# Substitutions in a minibinder against the S4 domain of tyrosine–tRNA ligase

The target is the S4 RNA-binding domain of tyrosine–tRNA ligase from Chlamydia muridarum.

Target sequence: KRWLDVVVQLGFCSSKGEARRLIQQRGLYVNQEPLIDEQSVLDGTYLCFDRYILLSQGKKKKQVIDLN

Starting binder sequence: MSELERIMARVDSLSKEELIEELRYLIRLFRRLLKVAKPSHKKDIRHRIRQLKSFERMHRRGELDPAGIDKLENWLVYASVMGGPLIRMMAAQ

The predicted pose of the binder on its target:
Amino acid sequence: KRWLDVVVQLGFCSSKGEARRLIQQRGLYVNQEPLIDEQSVLDGTYLCFDRYILLSQGKKKKQVIDLN
Amino acid sequence: MSELERIMARVDSLSKEELIEELRYLIRLFRRLLKVAKPSHKKDIRHRIRQLKSFERMHRRGELDPAGIDKLENWLVYASVMGGPLIRMMAAQ
């Protein structure tokens, strides 16, 4: 599942267009690294401690993905 | 209020001196965790220690400007969220 689809499904972004623009602007951080490729997919390589992923847009907008 | 929201609020309330104290505390805590963590977690723990030490070096050199403080705040939230449950689980063993 592509990150742009994931962030819309979670309500982090309101639309795929918003998500795409955010990624293109390097405004979406996954585990404190900017997401570069809008075609990148969520997979196990993003898991911290086998369970958690942190999404961020600046200091004030953050969301934890807990896969357990 | 979620644990994430509590952590974010706490970090937002810290002075620069308190941010550095928190940074040093987390480095010490992650070093202890590294000694007992299962192999699959050690890479993640070492990465967090490396990044936190980078901020400490910048502070010692007088290189931690306002933008650097913002980055440190974001890293403290990240380290606290990702390390907190693991630390509590290991301490309970």

All structures and changes in binding described here come from computation, not measurement.

## Trial 1: isoleucine in place of Leu4, glutamate in place of Met8, valine in place of Met82

In binder helix 1, Leu4 rests against target Lys62 and Gln63, and Met8 against target Lys60 and Lys62. Met82, in helix 4, meets target Phe49, Tyr52, Ile53 and Leu54. The substitutions are predicted to destabilize the complex greatly, so the starting sequence remains the working design. The variant cannot be placed reliably on the target. Valine may be too short for the hydrophobic patch, but no substitution is isolated.

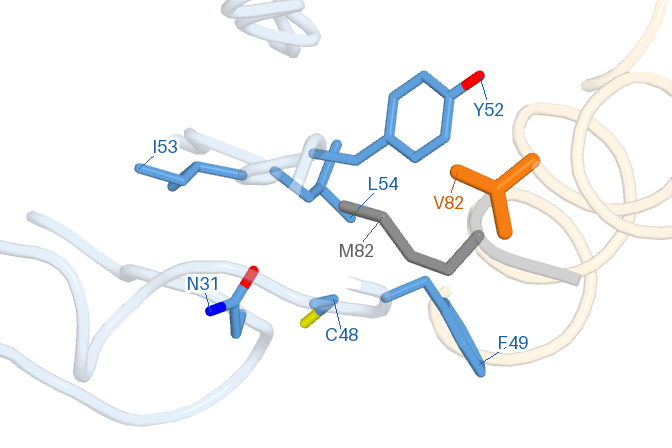
Valine (orange) in place of binder Met82 (gray), with target residues in blue, including Phe49, Tyr52, Ile53 and Leu54. Dashes in these pictures mark polar contacts in a single prediction; the text goes by what most predictions agree on, which may be fewer bonds.

## Trial 2: arginine in place of His47

His47, in binder helix 3, has no lasting target contact. Arginine is predicted to destabilize the complex and is not kept. It only grazes target Glu33, while binder Ser40, Arg48 and Met82 lose contacts with target Asp50, Phe49 and Ile53, respectively. A new positive charge beside binder Arg48 may unsettle this region.

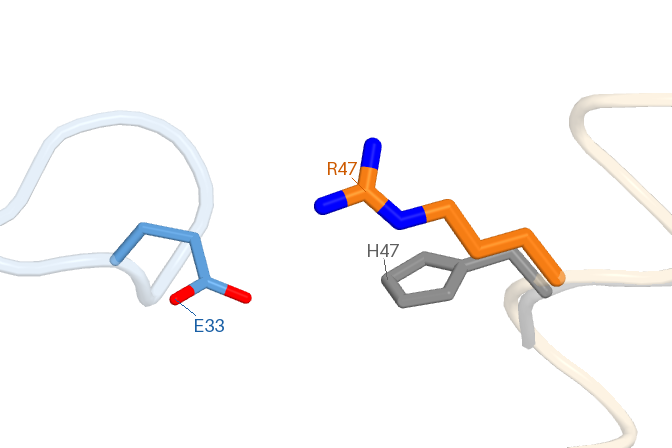
Arginine in place of binder His47, with target Glu33.

## Trial 3: leucine in place of Pro85

Pro85, in binder helix 4, lies against target Tyr52. Leucine is predicted to stabilize the complex greatly and enters the working design. It keeps that contact, and binder Met89 now reaches target Phe49 and Tyr52, although binder Met82 leaves Phe49. Proline lacks the backbone hydrogen-bond donor that a helix uses, so leucine probably steadies the helix and brings its next turn onto the aromatic patch.

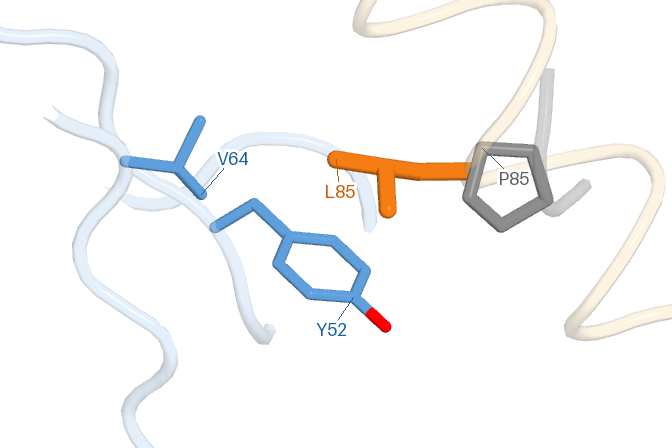
Leucine in place of binder Pro85, with target Tyr52 and Val64.

## Trial 4: tryptophan in place of His41, tyrosine in place of Asp44, threonine in place of Tyr78

In binder helix 3, His41 and Asp44 both touch target Phe49 and hydrogen-bond to its backbone, and His41 also bonds to target Asp50. Tyr78, in helix 4, covers target Asn31, Gln32, Cys48 and Leu54. A large destabilization is predicted, and the working design stands.

Trp41 and Tyr44 still touch target Phe49, but neither bonds to its backbone. Thr78 hydrogen-bonds to target Gln32 and touches Leu54, yet misses Asn31 and Cys48. Lost backbone bonds and reduced coverage could each contribute.

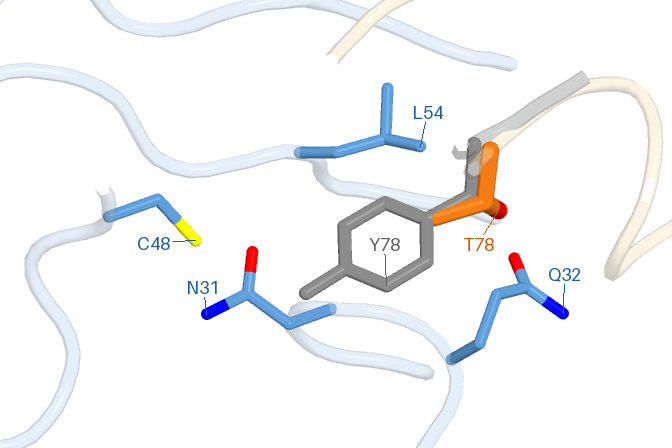
Threonine in place of binder Tyr78, with target Asn31, Gln32, Cys48 and Leu54.

## Trial 5: isoleucine in place of Leu33

Leu33, in binder helix 2, makes no persistent target contact. The substitution is predicted to destabilize the complex and is dropped. Isoleucine makes none either, so contacts do not explain the result. Its branching near the backbone may suit the helix less well.

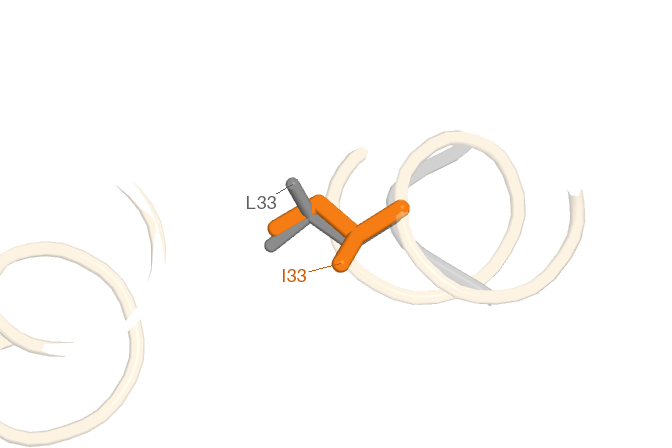
Isoleucine in place of binder Leu33, with no target residue close enough to draw.

## Trial 6: lysine in place of Leu86

Leu86, in binder helix 4, leans on target Phe49. Predicted stability is about the same with lysine, so leucine stays. Lysine also touches the ring, and its hydrocarbon stem probably stands in for leucine.

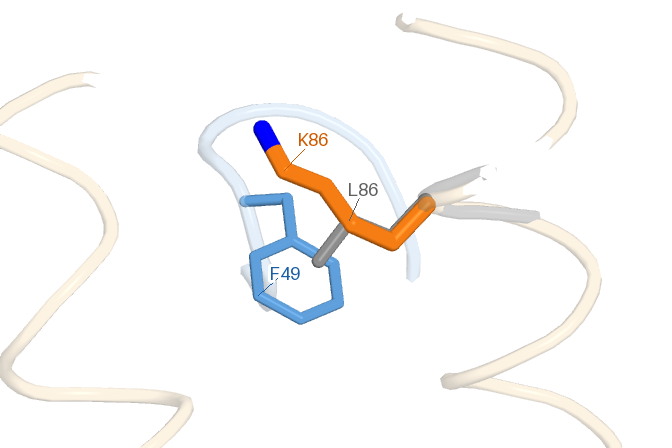
Lysine in place of binder Leu86, with target Phe49.

## Trial 7: threonine in place of Glu22

Glu22 sits in binder helix 2, off the interface. No appreciable change in stability is predicted, and the substitution is not kept. Threonine also misses the target, which likely explains the indifference.

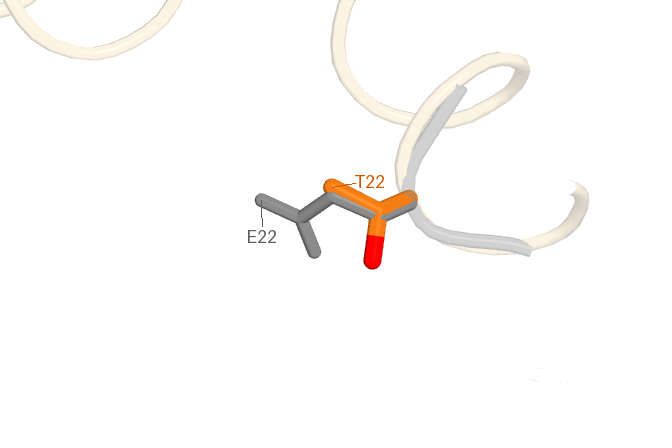
Threonine in place of binder Glu22, with no target residue nearby.

## Trial 8: glutamate in place of Met8, asparagine in place of Ser40, leucine in place of Asp44

Binder Met8 lies along target Lys60 and Lys62. In helix 3, Ser40 brushes target Asp50, while Asp44 touches target Phe49 and bonds to its backbone. This combination is predicted to destabilize the complex severely and is discarded.

No dependable binding arrangement emerges, so the new contacts are unknown. Leucine's side chain cannot form aspartate's hydrogen bond, and glutamate may fit the lysine stems less well than methionine despite its complementary charge. Glu8 also appears in trial 1, which makes it a suspect without isolating it.

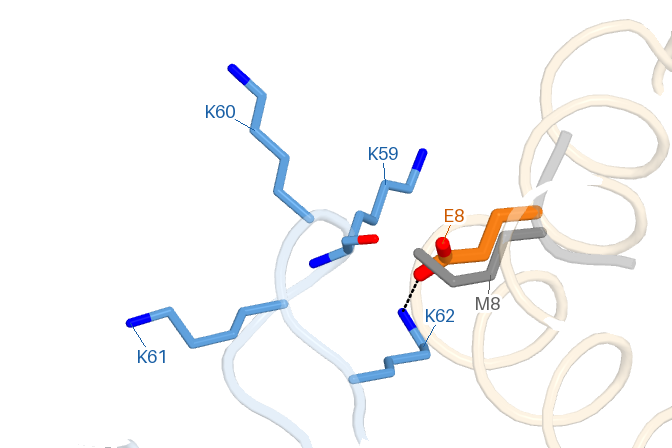
Glutamate in place of binder Met8, with target Lys59, Lys60, Lys61 and Lys62.

## Trial 9: methionine in place of Leu23

Leu23, in binder helix 2, does not engage the target. The complex is predicted to be about as stable with methionine, and leucine remains. Methionine gains no contact, and the binder apparently accommodates either hydrophobic side chain.

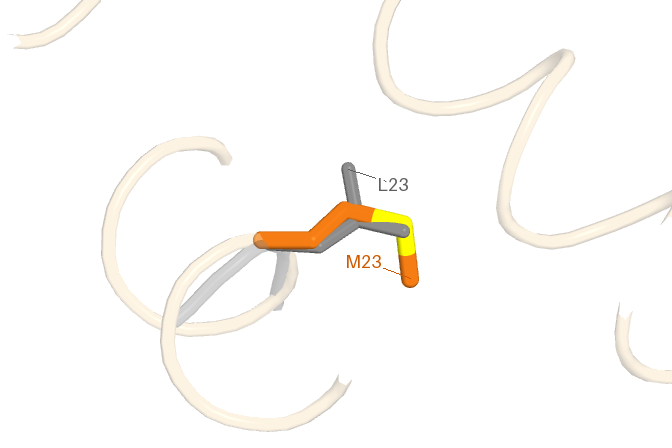
Methionine in place of binder Leu23, with no target residue in range.

## Trial 10: asparagine in place of Lys38

Lys38, in a binder loop, forms a salt bridge with target Asp50 in the starting design but only skims it in the working design. Asparagine leaves predicted stability essentially unchanged and is not adopted. The contact disappears, suggesting that it contributes little.

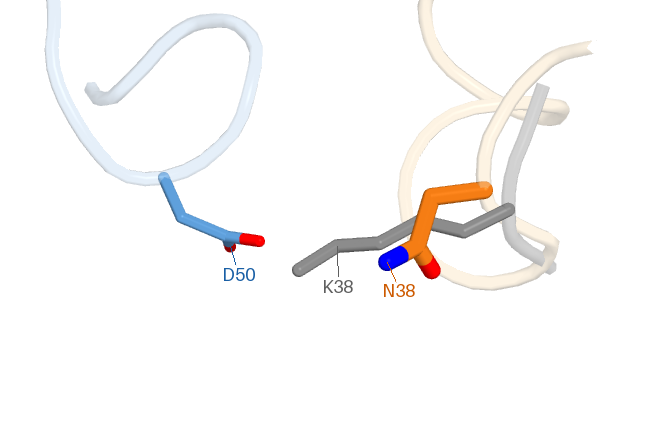
Asparagine in place of binder Lys38, with target Asp50.

## Trial 11: aspartate in place of Glu56

Glu56, in binder helix 3, has no regular partner on the target. The predicted effect is neutral, so glutamate stays. Aspartate keeps the charge and remains off the interface, probably changing little.

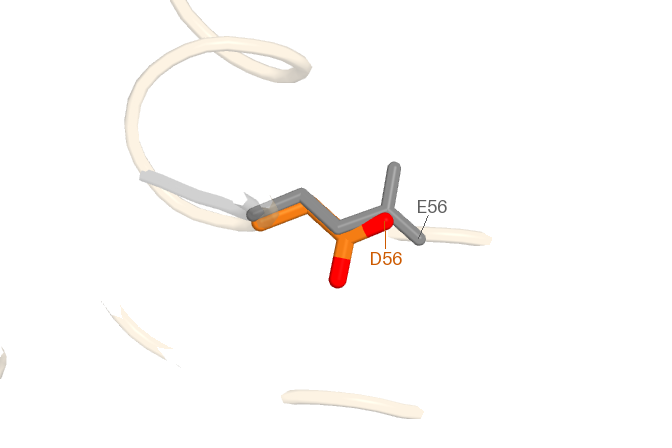
Aspartate in place of binder Glu56, with no target residue nearby.

## Trial 12: arginine in place of His47, isoleucine in place of Arg48, lysine in place of Leu86

Binder His47 has no lasting contact, Arg48 rests on target Cys48 and Phe49, and Leu86 touches target Phe49. Together the substitutions are predicted to stabilize the complex, and all three join the working design.

Arg47 now lies against target Glu33, forms a salt bridge with it and hydrogen-bonds to the backbone of target Asn31. Ile48 leaves the interface, binder Asp44 picks up target Cys48, and Lys86 keeps the Phe49 contact. Since Arg47 alone is predicted to destabilize and Lys86 alone to be neutral, removing binder Arg48 may free its neighbour from crowding or repulsion. Ile48 is not tested alone, so this remains an inference.

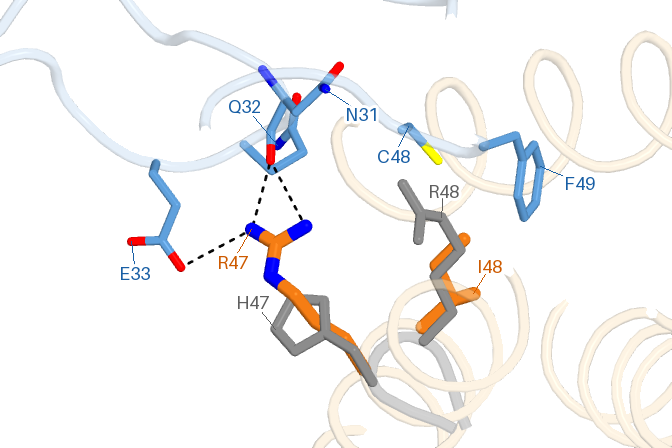
Arginine and isoleucine in place of binder His47 and Arg48, with target Asn31, Gln32, Glu33, Cys48 and Phe49.

## Trial 13: lysine in place of Glu73

Glu73, in binder helix 4, lies against target Lys59 in a salt bridge. Reversing the charge hardly alters predicted stability, and glutamate is retained. Lys73 loses the contact, so the bridge seems dispensable, perhaps because water competes for these charges.

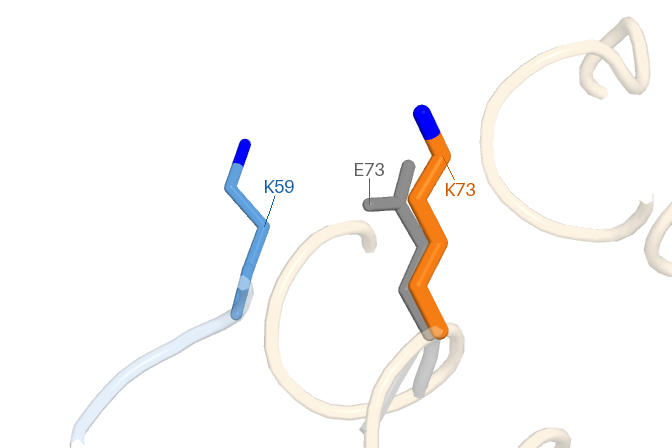
Lysine in place of binder Glu73, with target Lys59.

## Trial 14: histidine in place of Arg47, leucine in place of Met82, phenylalanine in place of Met89

Binder Arg47 engages target Asn31 and Glu33. In helix 4, Met82 touches target Cys48, Tyr52 and Ile53, and Met89 touches target Phe49 and Tyr52. The set is predicted to destabilize the complex and is left out.

His47 loses the arginine's contacts, Leu82 meets only target Cys48 and Phe49, and Phe89 merely brushes target Arg51. The lost polar bonds may matter, and flexible methionines may follow this surface better than branched or rigid replacements, but these effects cannot be separated.

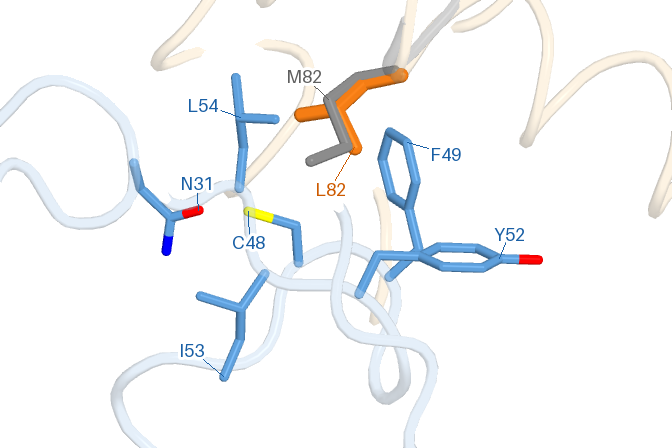
Leucine in place of binder Met82, with target residues including Cys48, Phe49, Tyr52 and Ile53.

## Trial 15: glutamate in place of Asp70, aspartate in place of Asn74, valine in place of Lys86

Along binder helix 4, Asp70 forms a salt bridge with target Lys59, Asn74 touches that lysine and hydrogen-bonds to target Lys62, and Lys86 meets target Phe49. Predicted stability stays about level, and the working design is unchanged.

Glu70 loses its partner, but Asp74 pairs with target Lys62 and binder Asp12 with target Lys59. Val86 still touches target Phe49, although binder Met89 no longer does, and binder His41 loses its bond to target Asp50. Gains and losses may cancel.

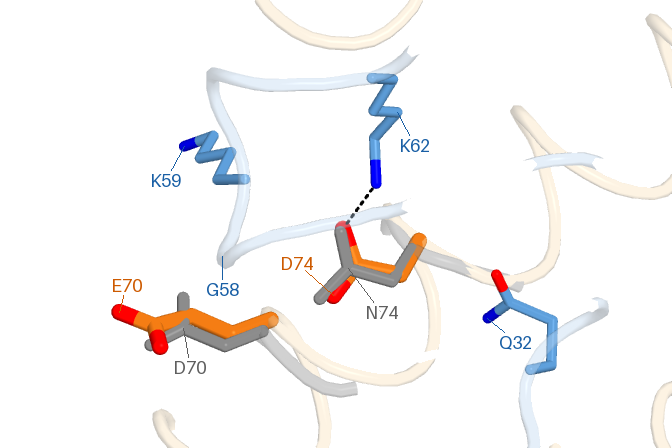
Aspartate and glutamate in place of binder Asn74 and Asp70, with target Gln32, Gly58, Lys59 and Lys62.

## Trial 16: aspartate in place of Asn74

Binder Asn74, which touches target Lys59 and hydrogen-bonds to target Lys62, now changes alone. Aspartate is predicted neither to stabilize nor to destabilize the complex appreciably, and is not carried forward. It forms a salt bridge with Lys62, while it and binder Asp70 stop lying against Lys59. The charge pair seems worth about as much as what it replaces.

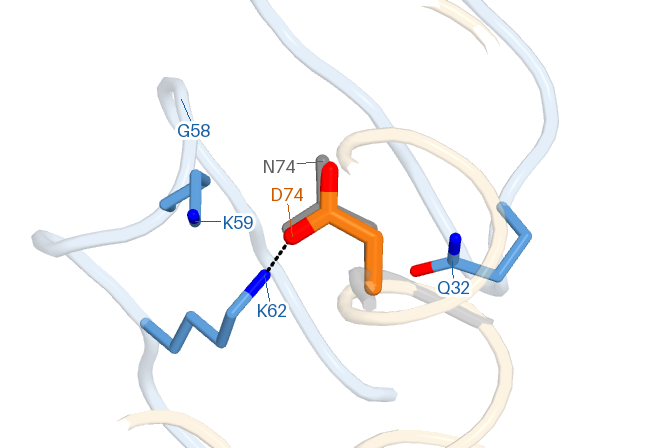
Aspartate in place of binder Asn74, with target Gln32, Gly58, Lys59 and Lys62.

## The final design and what the predictions favor

The best design carries leucine in place of Pro85, arginine in place of His47, isoleucine in place of Arg48 and lysine in place of Leu86. Its complex is confidently modelled and predicted to be far more stable than the starting one.

Final binder sequence: MSELERIMARVDSLSKEELIEELRYLIRLFRRLLKVAKPSHKKDIRRIIRQLKSFERMHRRGELDPAGIDKLENWLVYASVMGGLKIRMMAAQ

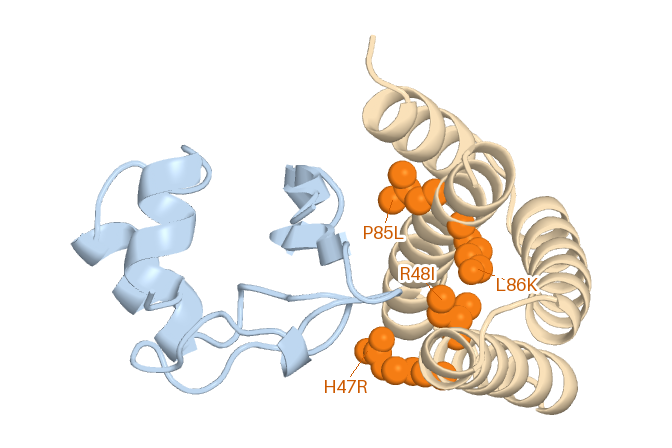
The final complex, with the target pale blue, the binder pale orange and side chains that differ from the start as orange spheres.

The predictions favor hydrophobic coverage around target Phe49 and Tyr52 by binder helix 4. The clearest preference is leucine over proline at binder position 85, flanked by methionines at 82 and 89. Position 86 accepts leucine or lysine. In binder helix 3, they favor His41 and Asp44 bonding to the backbone of target Phe49, and Arg47 reaching target Asn31 and Glu33, though only when accompanied by Ile48 and Lys86.

Binder Leu4, Met8 and the aromatic Tyr78 also appear worth keeping, although their evidence, like that for positions 41, 44, 82 and 89, comes from combined substitutions. Adjusting charge pairs with target Asp50, Lys59 or Lys62 makes little predicted difference. The predictions argue against isoleucine at binder position 33, adjacent arginines at 47 and 48, and combinations that shrink the hydrophobic contacts or give up the backbone hydrogen bonds.